User: What surface of this META domain-containing protein does my 84-residue minibinder cover?

Target: MTDDLQGSWTITELLPDRTHPQTAEITFDEGRLHFYAGCNRAMGSYTFDGATLVAGPVAMTLMYCPDMSAEEHLVRALAEPLDITIDDGSLTATGPAGGFTARRAPTPA

Starting binder: GIEVYFSRLGNKVRVEVRMRDEGSDEWFYAEIIVNMGDVDVEELLRSFRELFEDQFGRPLTEEEYRELKRLLEEKLKEFLEENQ

In silico complex, binder last:
Amino acid sequence: MTDDLQGSWTITELLPDRTHPQTAEITFDEGRLHFYAGCNRAMGSYTFDGATLVAGPVAMTLMYCPDMSAEEHLVRALAEPLDITIDDGSLTATGPAGGFTARRAPTPA
Amino acid sequence: GIEVYFSRLGNKVRVEVRMRDEGSDEWFYAEIIVNMGDVDVEELLRSFRELFEDQFGRPLTEEEYRELKRLLEEKLKEFLEENQ
Repeated sequence: MTDDLQGSWTITELLPDRTHPQTAEITFDEGRLHFYAGCNRAMGSYTFDGATLVAGPVAMTLMYCPDMSAEEHLVRALAEPLDITIDDGSLTATGPAGGFTARRAPTPA
Repeated sequence: GIEVYFSRLGNKVRVEVRMRDEGSDEWFYAEIIVNMGDVDVEELLRSFRELFEDQFGRPLTEEEYRELKRLLEEKLKEFLEENQ
């Protein structure tokens, strides 16, 4: 089964408020995810059936930063099932606790 | 050394790891919050290992891995006995 979710994504908007995080990235790698939104790093498991992403518990480092709102949003969104749509390098994730949009991270030639 | 803490957070369990990397004298601090019925030492170990290796750019030593696993098992047992 081809997993279009596989790889790295630069998060462009946090949904539904359409906030633009300064630095946010999420990577999916064969059932393991990790993300970074400017402060702490986070890692955990996920399942994806081609439409719905369900994340397991997320381990996070415990640093304090002045603005942690993007990572807090991602933790909340990932705690609920997310409906995933992928179209030509664009990803949209939506769920009951929020979501995000992302573009596939560039790969070197 | 390595320190491991389990604490109750409502209907969930907070698992915290603190490790000093003696070579660099830097600290690793991390947590996972899991549902009470879903505590799995192998999953905890995998997640903390991944975060550590990401932060320090090296694998855990065999001794570090064994000690982290031992402490996770020991502290979980203590936590369950205290929260019956």

Expert: It covers a patch of strands and adjoining loop. The binder's third strand pairs with the backbone of target Met60 and Leu62, while its first helix lies over target Met43 and Ala59 and reaches Arg32 and Arg41. All structures and binding effects here are computed, not measured.

User: Judge the I32L, E50A mutant: does binding drop?

Expert: Yes, predicted binding drops. Binder Leu32 meets target Pro57, Val58 and Ala59 as isoleucine does, but target Arg32 loses its salt bridge to binder Glu50 and its hydrogen bond to Ser47. Either change could be responsible.

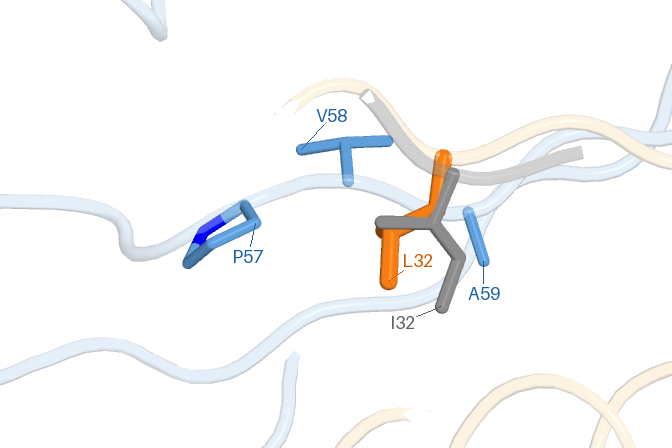
I32L beside target Pro57, Val58 and Ala59, with the old side chain gray, the new one orange and target residues blue. Here and below, any dashes link polar atoms that lie close in one sampled model; the text counts only contacts that most of the models share.

User: Should I prioritize R14K with E50K?

Expert: No, modelled binding falls sharply. Binder Lys14 gives up only a faint contact with target Leu62. Lys50 replaces an acid near target Arg32 with a positive charge, probably repelling it, and binder Asp54 loses its bridge to target Arg41.

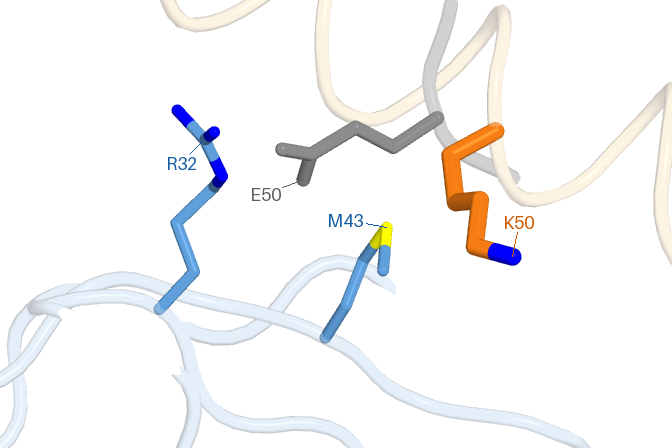
E50K with target Arg32 and Met43.

User: Does I33W with E50S bind better or worse than the working design?

Expert: Worse, by prediction. Binder position 33 only grazes target Pro57 with either side chain. Ser50 still meets target Met43 but cannot form the salt bridge to Arg32, which may contribute.

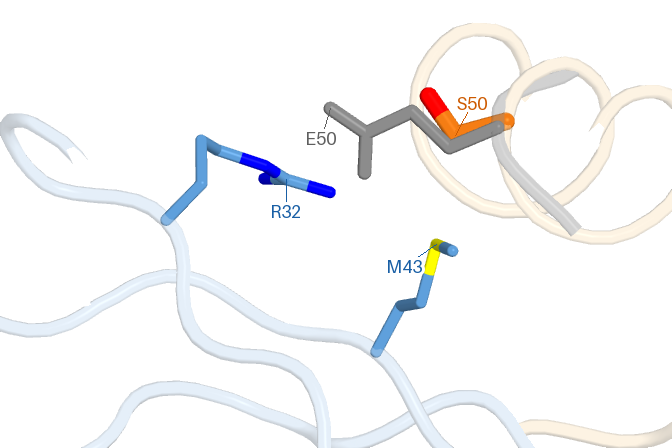
E50S with target Arg32 and Met43.

User: Do E43I and L51Y make the binder stick better?

Expert: No, expected binding is far worse, and the mutant has no reliable placement. In the working design, Glu43 pairs with target Arg32, and Leu51 nestles between target Arg41 to Met43 and Ala59 to Thr61. Tyrosine may be too bulky there.

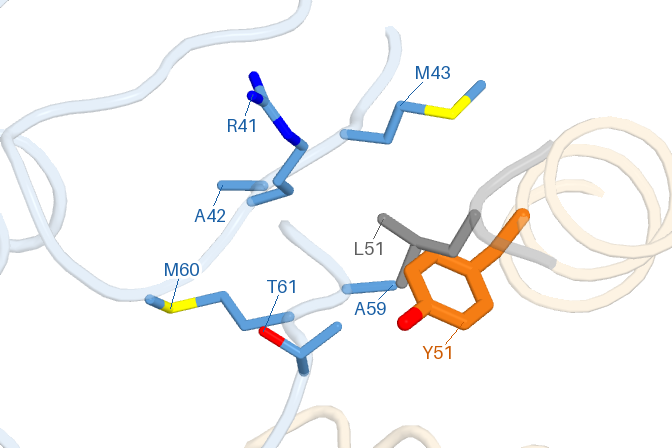
L51Y among target Arg41, Met43, Ala59 and Thr61.

User: Should A30E with L51H go into affinity maturation?

Expert: No, it seems to undermine predicted binding severely, again leaving the pose uncertain. Binder Ala30 lies next to target Met60 through Leu62, so a charge there, or polar histidine in Leu51's place, could be costly to bury.

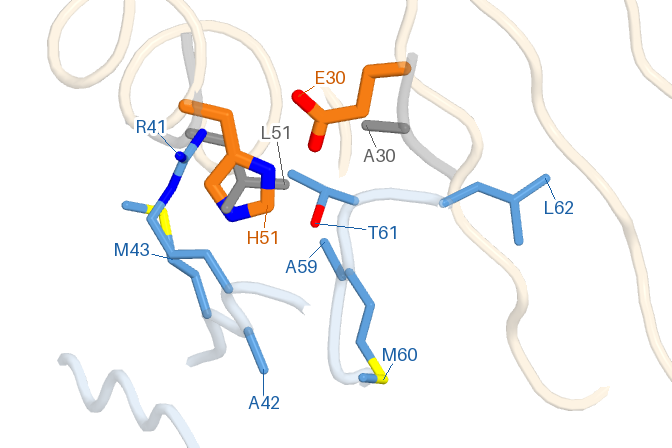
L51H and A30E with target Arg41 to Met43 and Ala59 to Leu62.

User: Is the A30V, R46D mutant predicted to be the better binder?

Expert: No, predicted worse. Binder Val30 gains packing against target Met60 and Thr61. Asp46 removes a like charge beside target Arg32, but Arg46's packing and binder Glu43's salt bridge to that arginine go too, perhaps outweighing the gains.

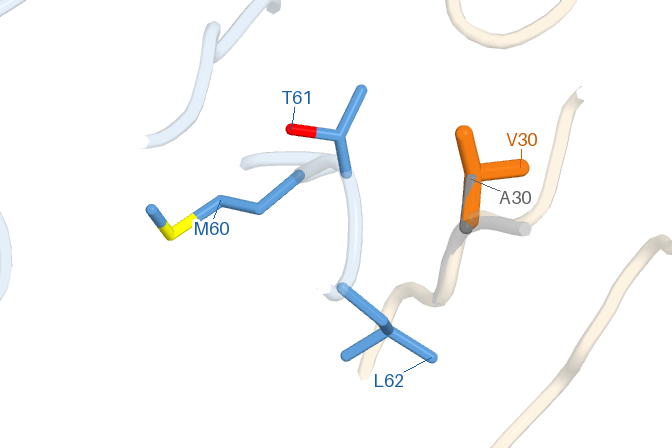
A30V with target Met60, Thr61 and Leu62.

User: Judge E50I with D54G: does binding drop?

Expert: Yes, computed binding drops steeply. The binder loses Glu50's bridge to target Arg32 and Asp54's to target Arg41, although Ile50 still rests on target Met43. Glycine may also loosen the helix.

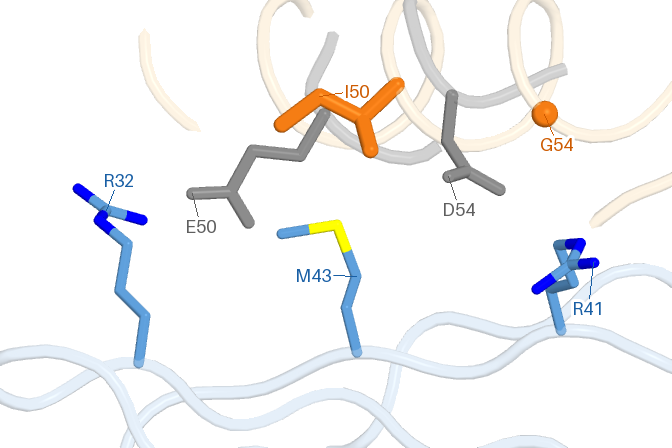
D54G and E50I with target Arg32, Arg41 and Met43.

User: Should I prioritize E16V with E50A?

Expert: There is no particular reason to; predicted binding is about unchanged, so the starting sequence remains the working design. Binder Val16 leaves target Leu62, and Ala50 forfeits the bridge to target Arg32. That bridge looks dispensable, unless E16V compensates, which casts suspicion on I32L in the first mutant.

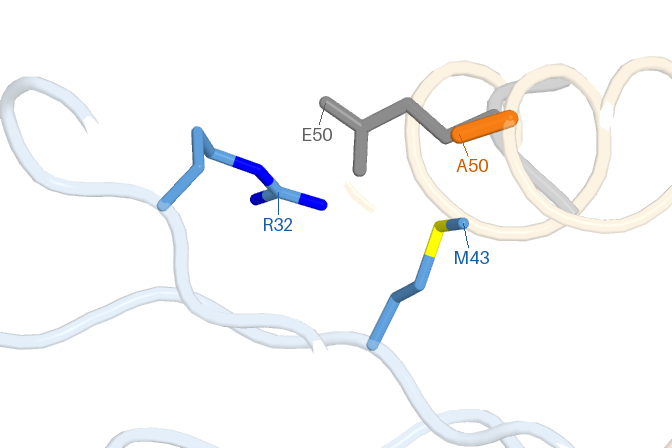
E50A with target Arg32 and Met43.

User: Tell me whether E31Q with L51G binds better or worse.

Expert: Worse, as modelled. Binder Gln31 keeps the backbone hydrogen bond to target Met60 and the contact with Leu62. Gly51 surrenders nearly all of leucine's packing, making it the likelier cause.

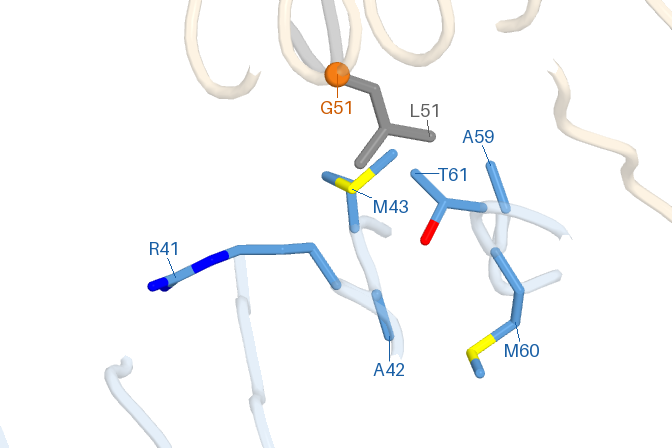
L51G among target Arg41, Met43, Ala59 and Thr61.

User: Do Y29A and D38Q make the binder stick better?

Expert: Yes, predicted binding improves, and both changes enter the working design. Binder Ala29 keeps tyrosine's backbone hydrogen bond to target Leu62 and now also packs against it, perhaps because a small residue allows a closer approach. Binder loop position 38 makes no lasting contact either way, though its contribution is not tested separately.

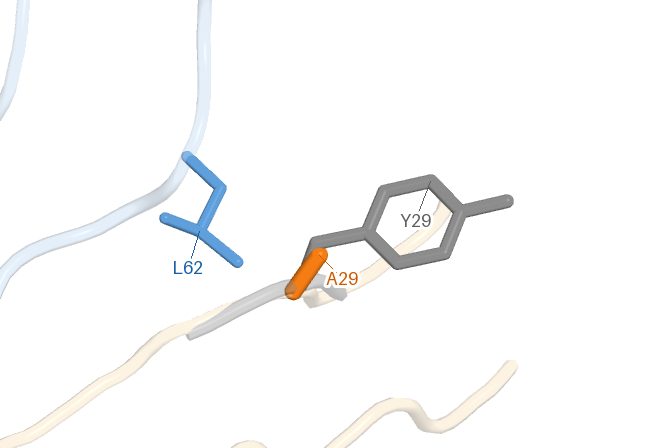
Y29A with target Leu62.

User: Should A29V with A30S go into affinity maturation?

Expert: No, it seems to weaken computed binding. Both positions keep their contacts, so the cause is unclear. Elsewhere the fit shifts: binder Glu16 and Leu51 lose target Leu62 and Ala42, respectively, while binder Phe48 and Gln55 gain target Ala59 and Thr61.

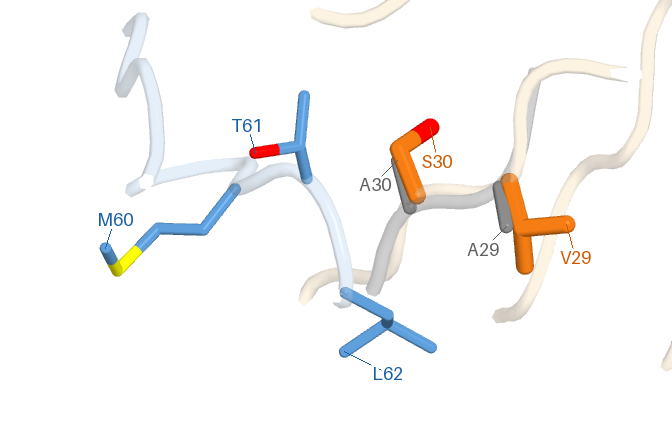
A29V and A30S with target Met60, Thr61 and Leu62.

User: Is the I32M, S47N mutant predicted to be the better binder?

Expert: Yes, predicted better, and it becomes the working design. Binder Asn47 keeps serine's hydrogen bond to target Arg32, adds one to the Pro57 backbone and touches Ala59. Binder Met32 covers target Pro57 and Ala59 but releases Val58, and binder Glu43 trades its salt bridge for contact with target Pro57. Asparagine's longer reach plausibly helps, though neither change is isolated.

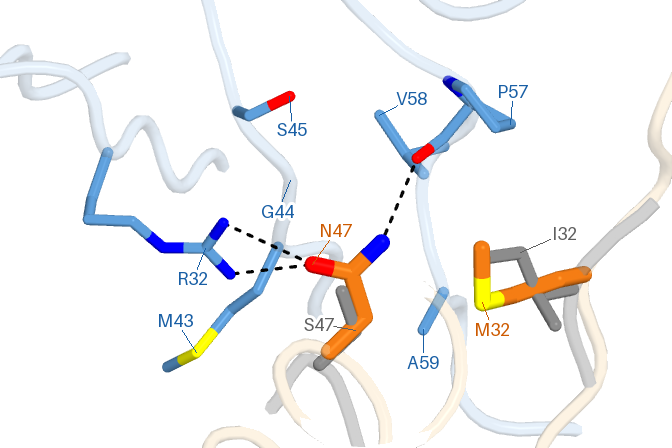
S47N and I32M with target Arg32, Pro57, Val58 and Ala59.

User: Judge D25G with L51V: does binding drop?

Expert: No, predicted binding climbs, and the working design takes both changes. Binder Val51 keeps only target Met43 and Ala59 from leucine's broader footprint, while binder Glu50 regains a contact with Met43 lost in the previous step. Binder position 25 has no steady contact before or after. Compact valine may seat the helix better, but the contacts do not settle it.

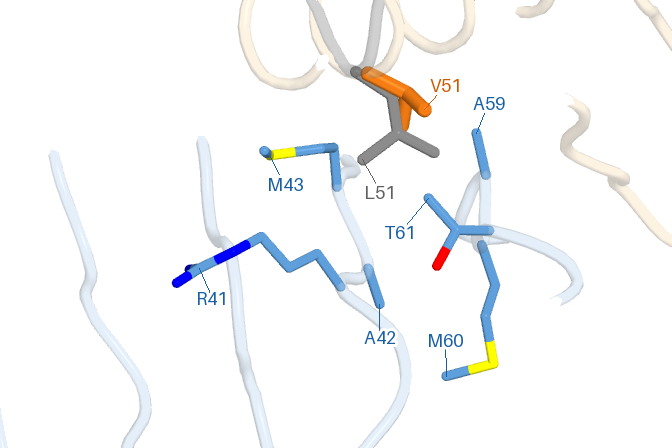
L51V among target Arg41, Met43, Ala59 and Thr61.

User: Should I prioritize M32Y with F48I?

Expert: No, expected binding falls sharply. Binder Tyr32 adds target Val58 to methionine's contacts, and Ile48 meets target Ala59 as phenylalanine does. Binder Glu43 leaves target Pro57 to bond with Arg32 and Ser45. These contacts do not explain so large a loss.

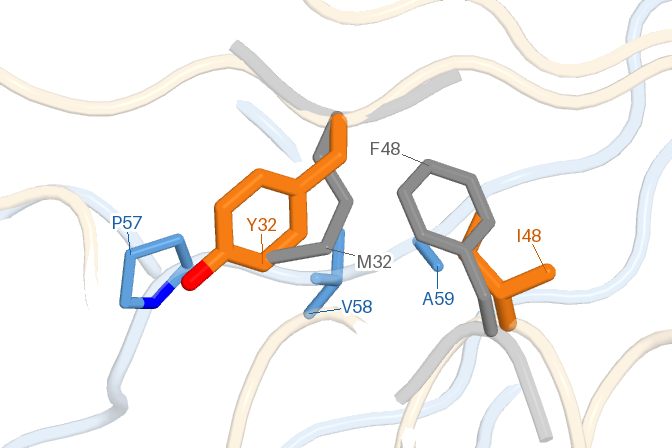
M32Y and F48I with target Pro57, Val58 and Ala59.

User: Does E16D with E31D leave binding better or worse?

Expert: Worse, by prediction. Binder Asp31 preserves the backbone bond to target Met60 and the packing on Leu62, whereas the shorter Asp16 scarcely reaches Leu62. That is a weak explanation, since the E16V mutant loses the same contact without evident cost.

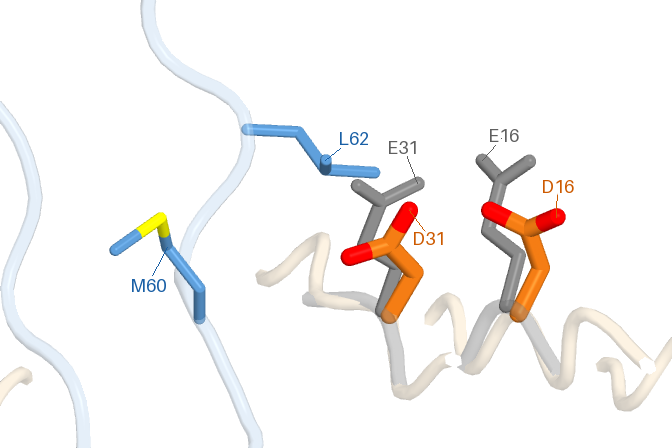
E31D and E16D with target Met60 and Leu62.

User: Do E31P and E82A make the binder stick better?

Expert: No, modelled binding is far worse, with no dependable pose. Binder Glu82 has no steady target contact, but Glu31 pairs with the backbone of target Met60. Proline lacks an amide hydrogen and distorts strands, so it probably breaks that pairing.

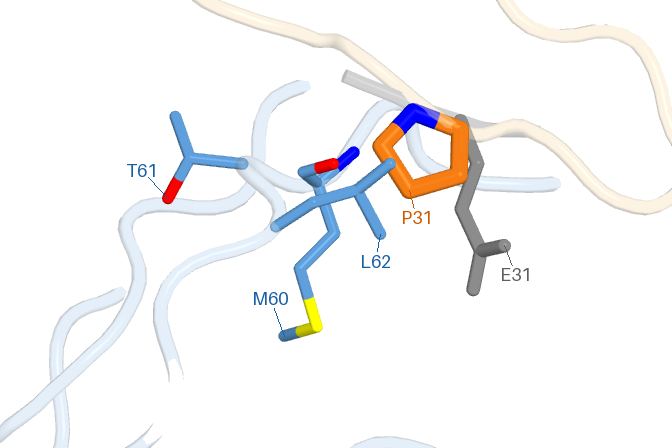
E31P, laid onto the earlier design's pose, with target Met60, Thr61 and Leu62.

User: Should F48L with E50D go into affinity maturation?

Expert: No, it seems to undermine predicted binding badly. Binder Asp50 retains glutamate's contacts with target Arg32 and Met43, but Leu48 only brushes target Ala59, and binder Met32 loses target Pro57. Both mutants replacing Phe48 fare far worse, hinting that its ring supports the local packing, though each carries a second change.

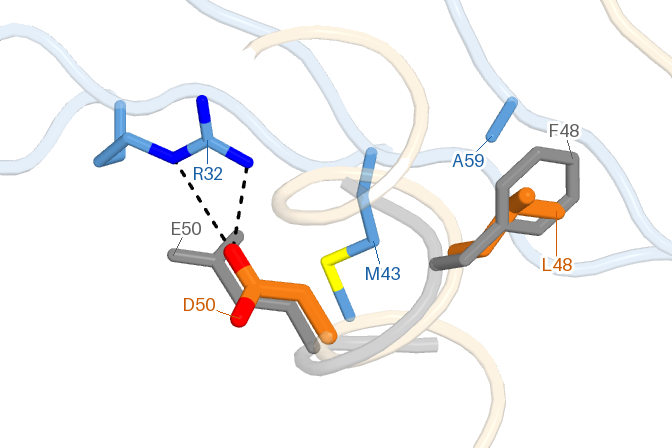
E50D and F48L with target Arg32, Met43 and Ala59.

User: Which design comes out best?

Expert: The one carrying D25G, Y29A, I32M, D38Q, S47N and L51V. It is predicted to bind far better than the start, with a confidently modelled interface.

Final binder: GIEVYFSRLGNKVRVEVRMRDEGSGEWFAAEMIVNMGQVDVEELLRNFREVFEDQFGRPLTEEEYRELKRLLEEKLKEFLEENQ

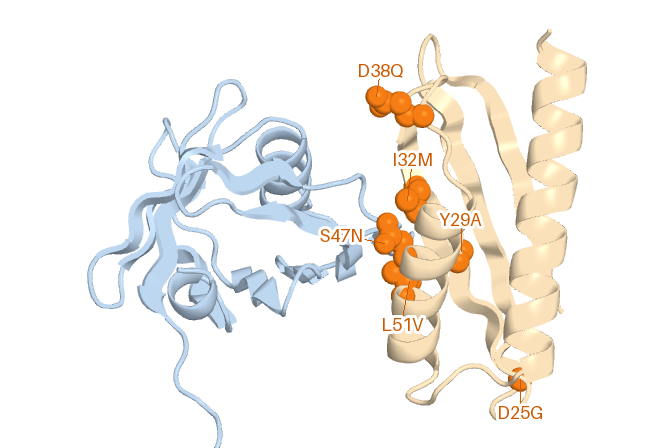
The whole final complex, target pale blue and binder pale orange, with side chains that differ from the start as orange spheres.

User: What does this target want from a binder?

Expert: The predictions favor a strand that pairs with target Leu62 and Met60 through binder positions 29 and 31, with small alanines at 29 and 30. They favor nonpolar cover for target Pro57, Ala59 and Met43, supplied by binder Met32, Val34, Phe48 and Val51. Around that, binder Asn47 links target Arg32 and the Pro57 backbone, while acidic Glu50 and Asp54 meet target Arg32 and Arg41, although the Glu50 bridge can be spared in at least one mutant.

On the binder, they disfavor proline at 31, lysine at 50, removing both of those acids together, replacing Phe48 with leucine or isoleucine, and tyrosine, histidine or glycine at 51. Every mutant carries two changes, so these preferences for single positions remain inferences.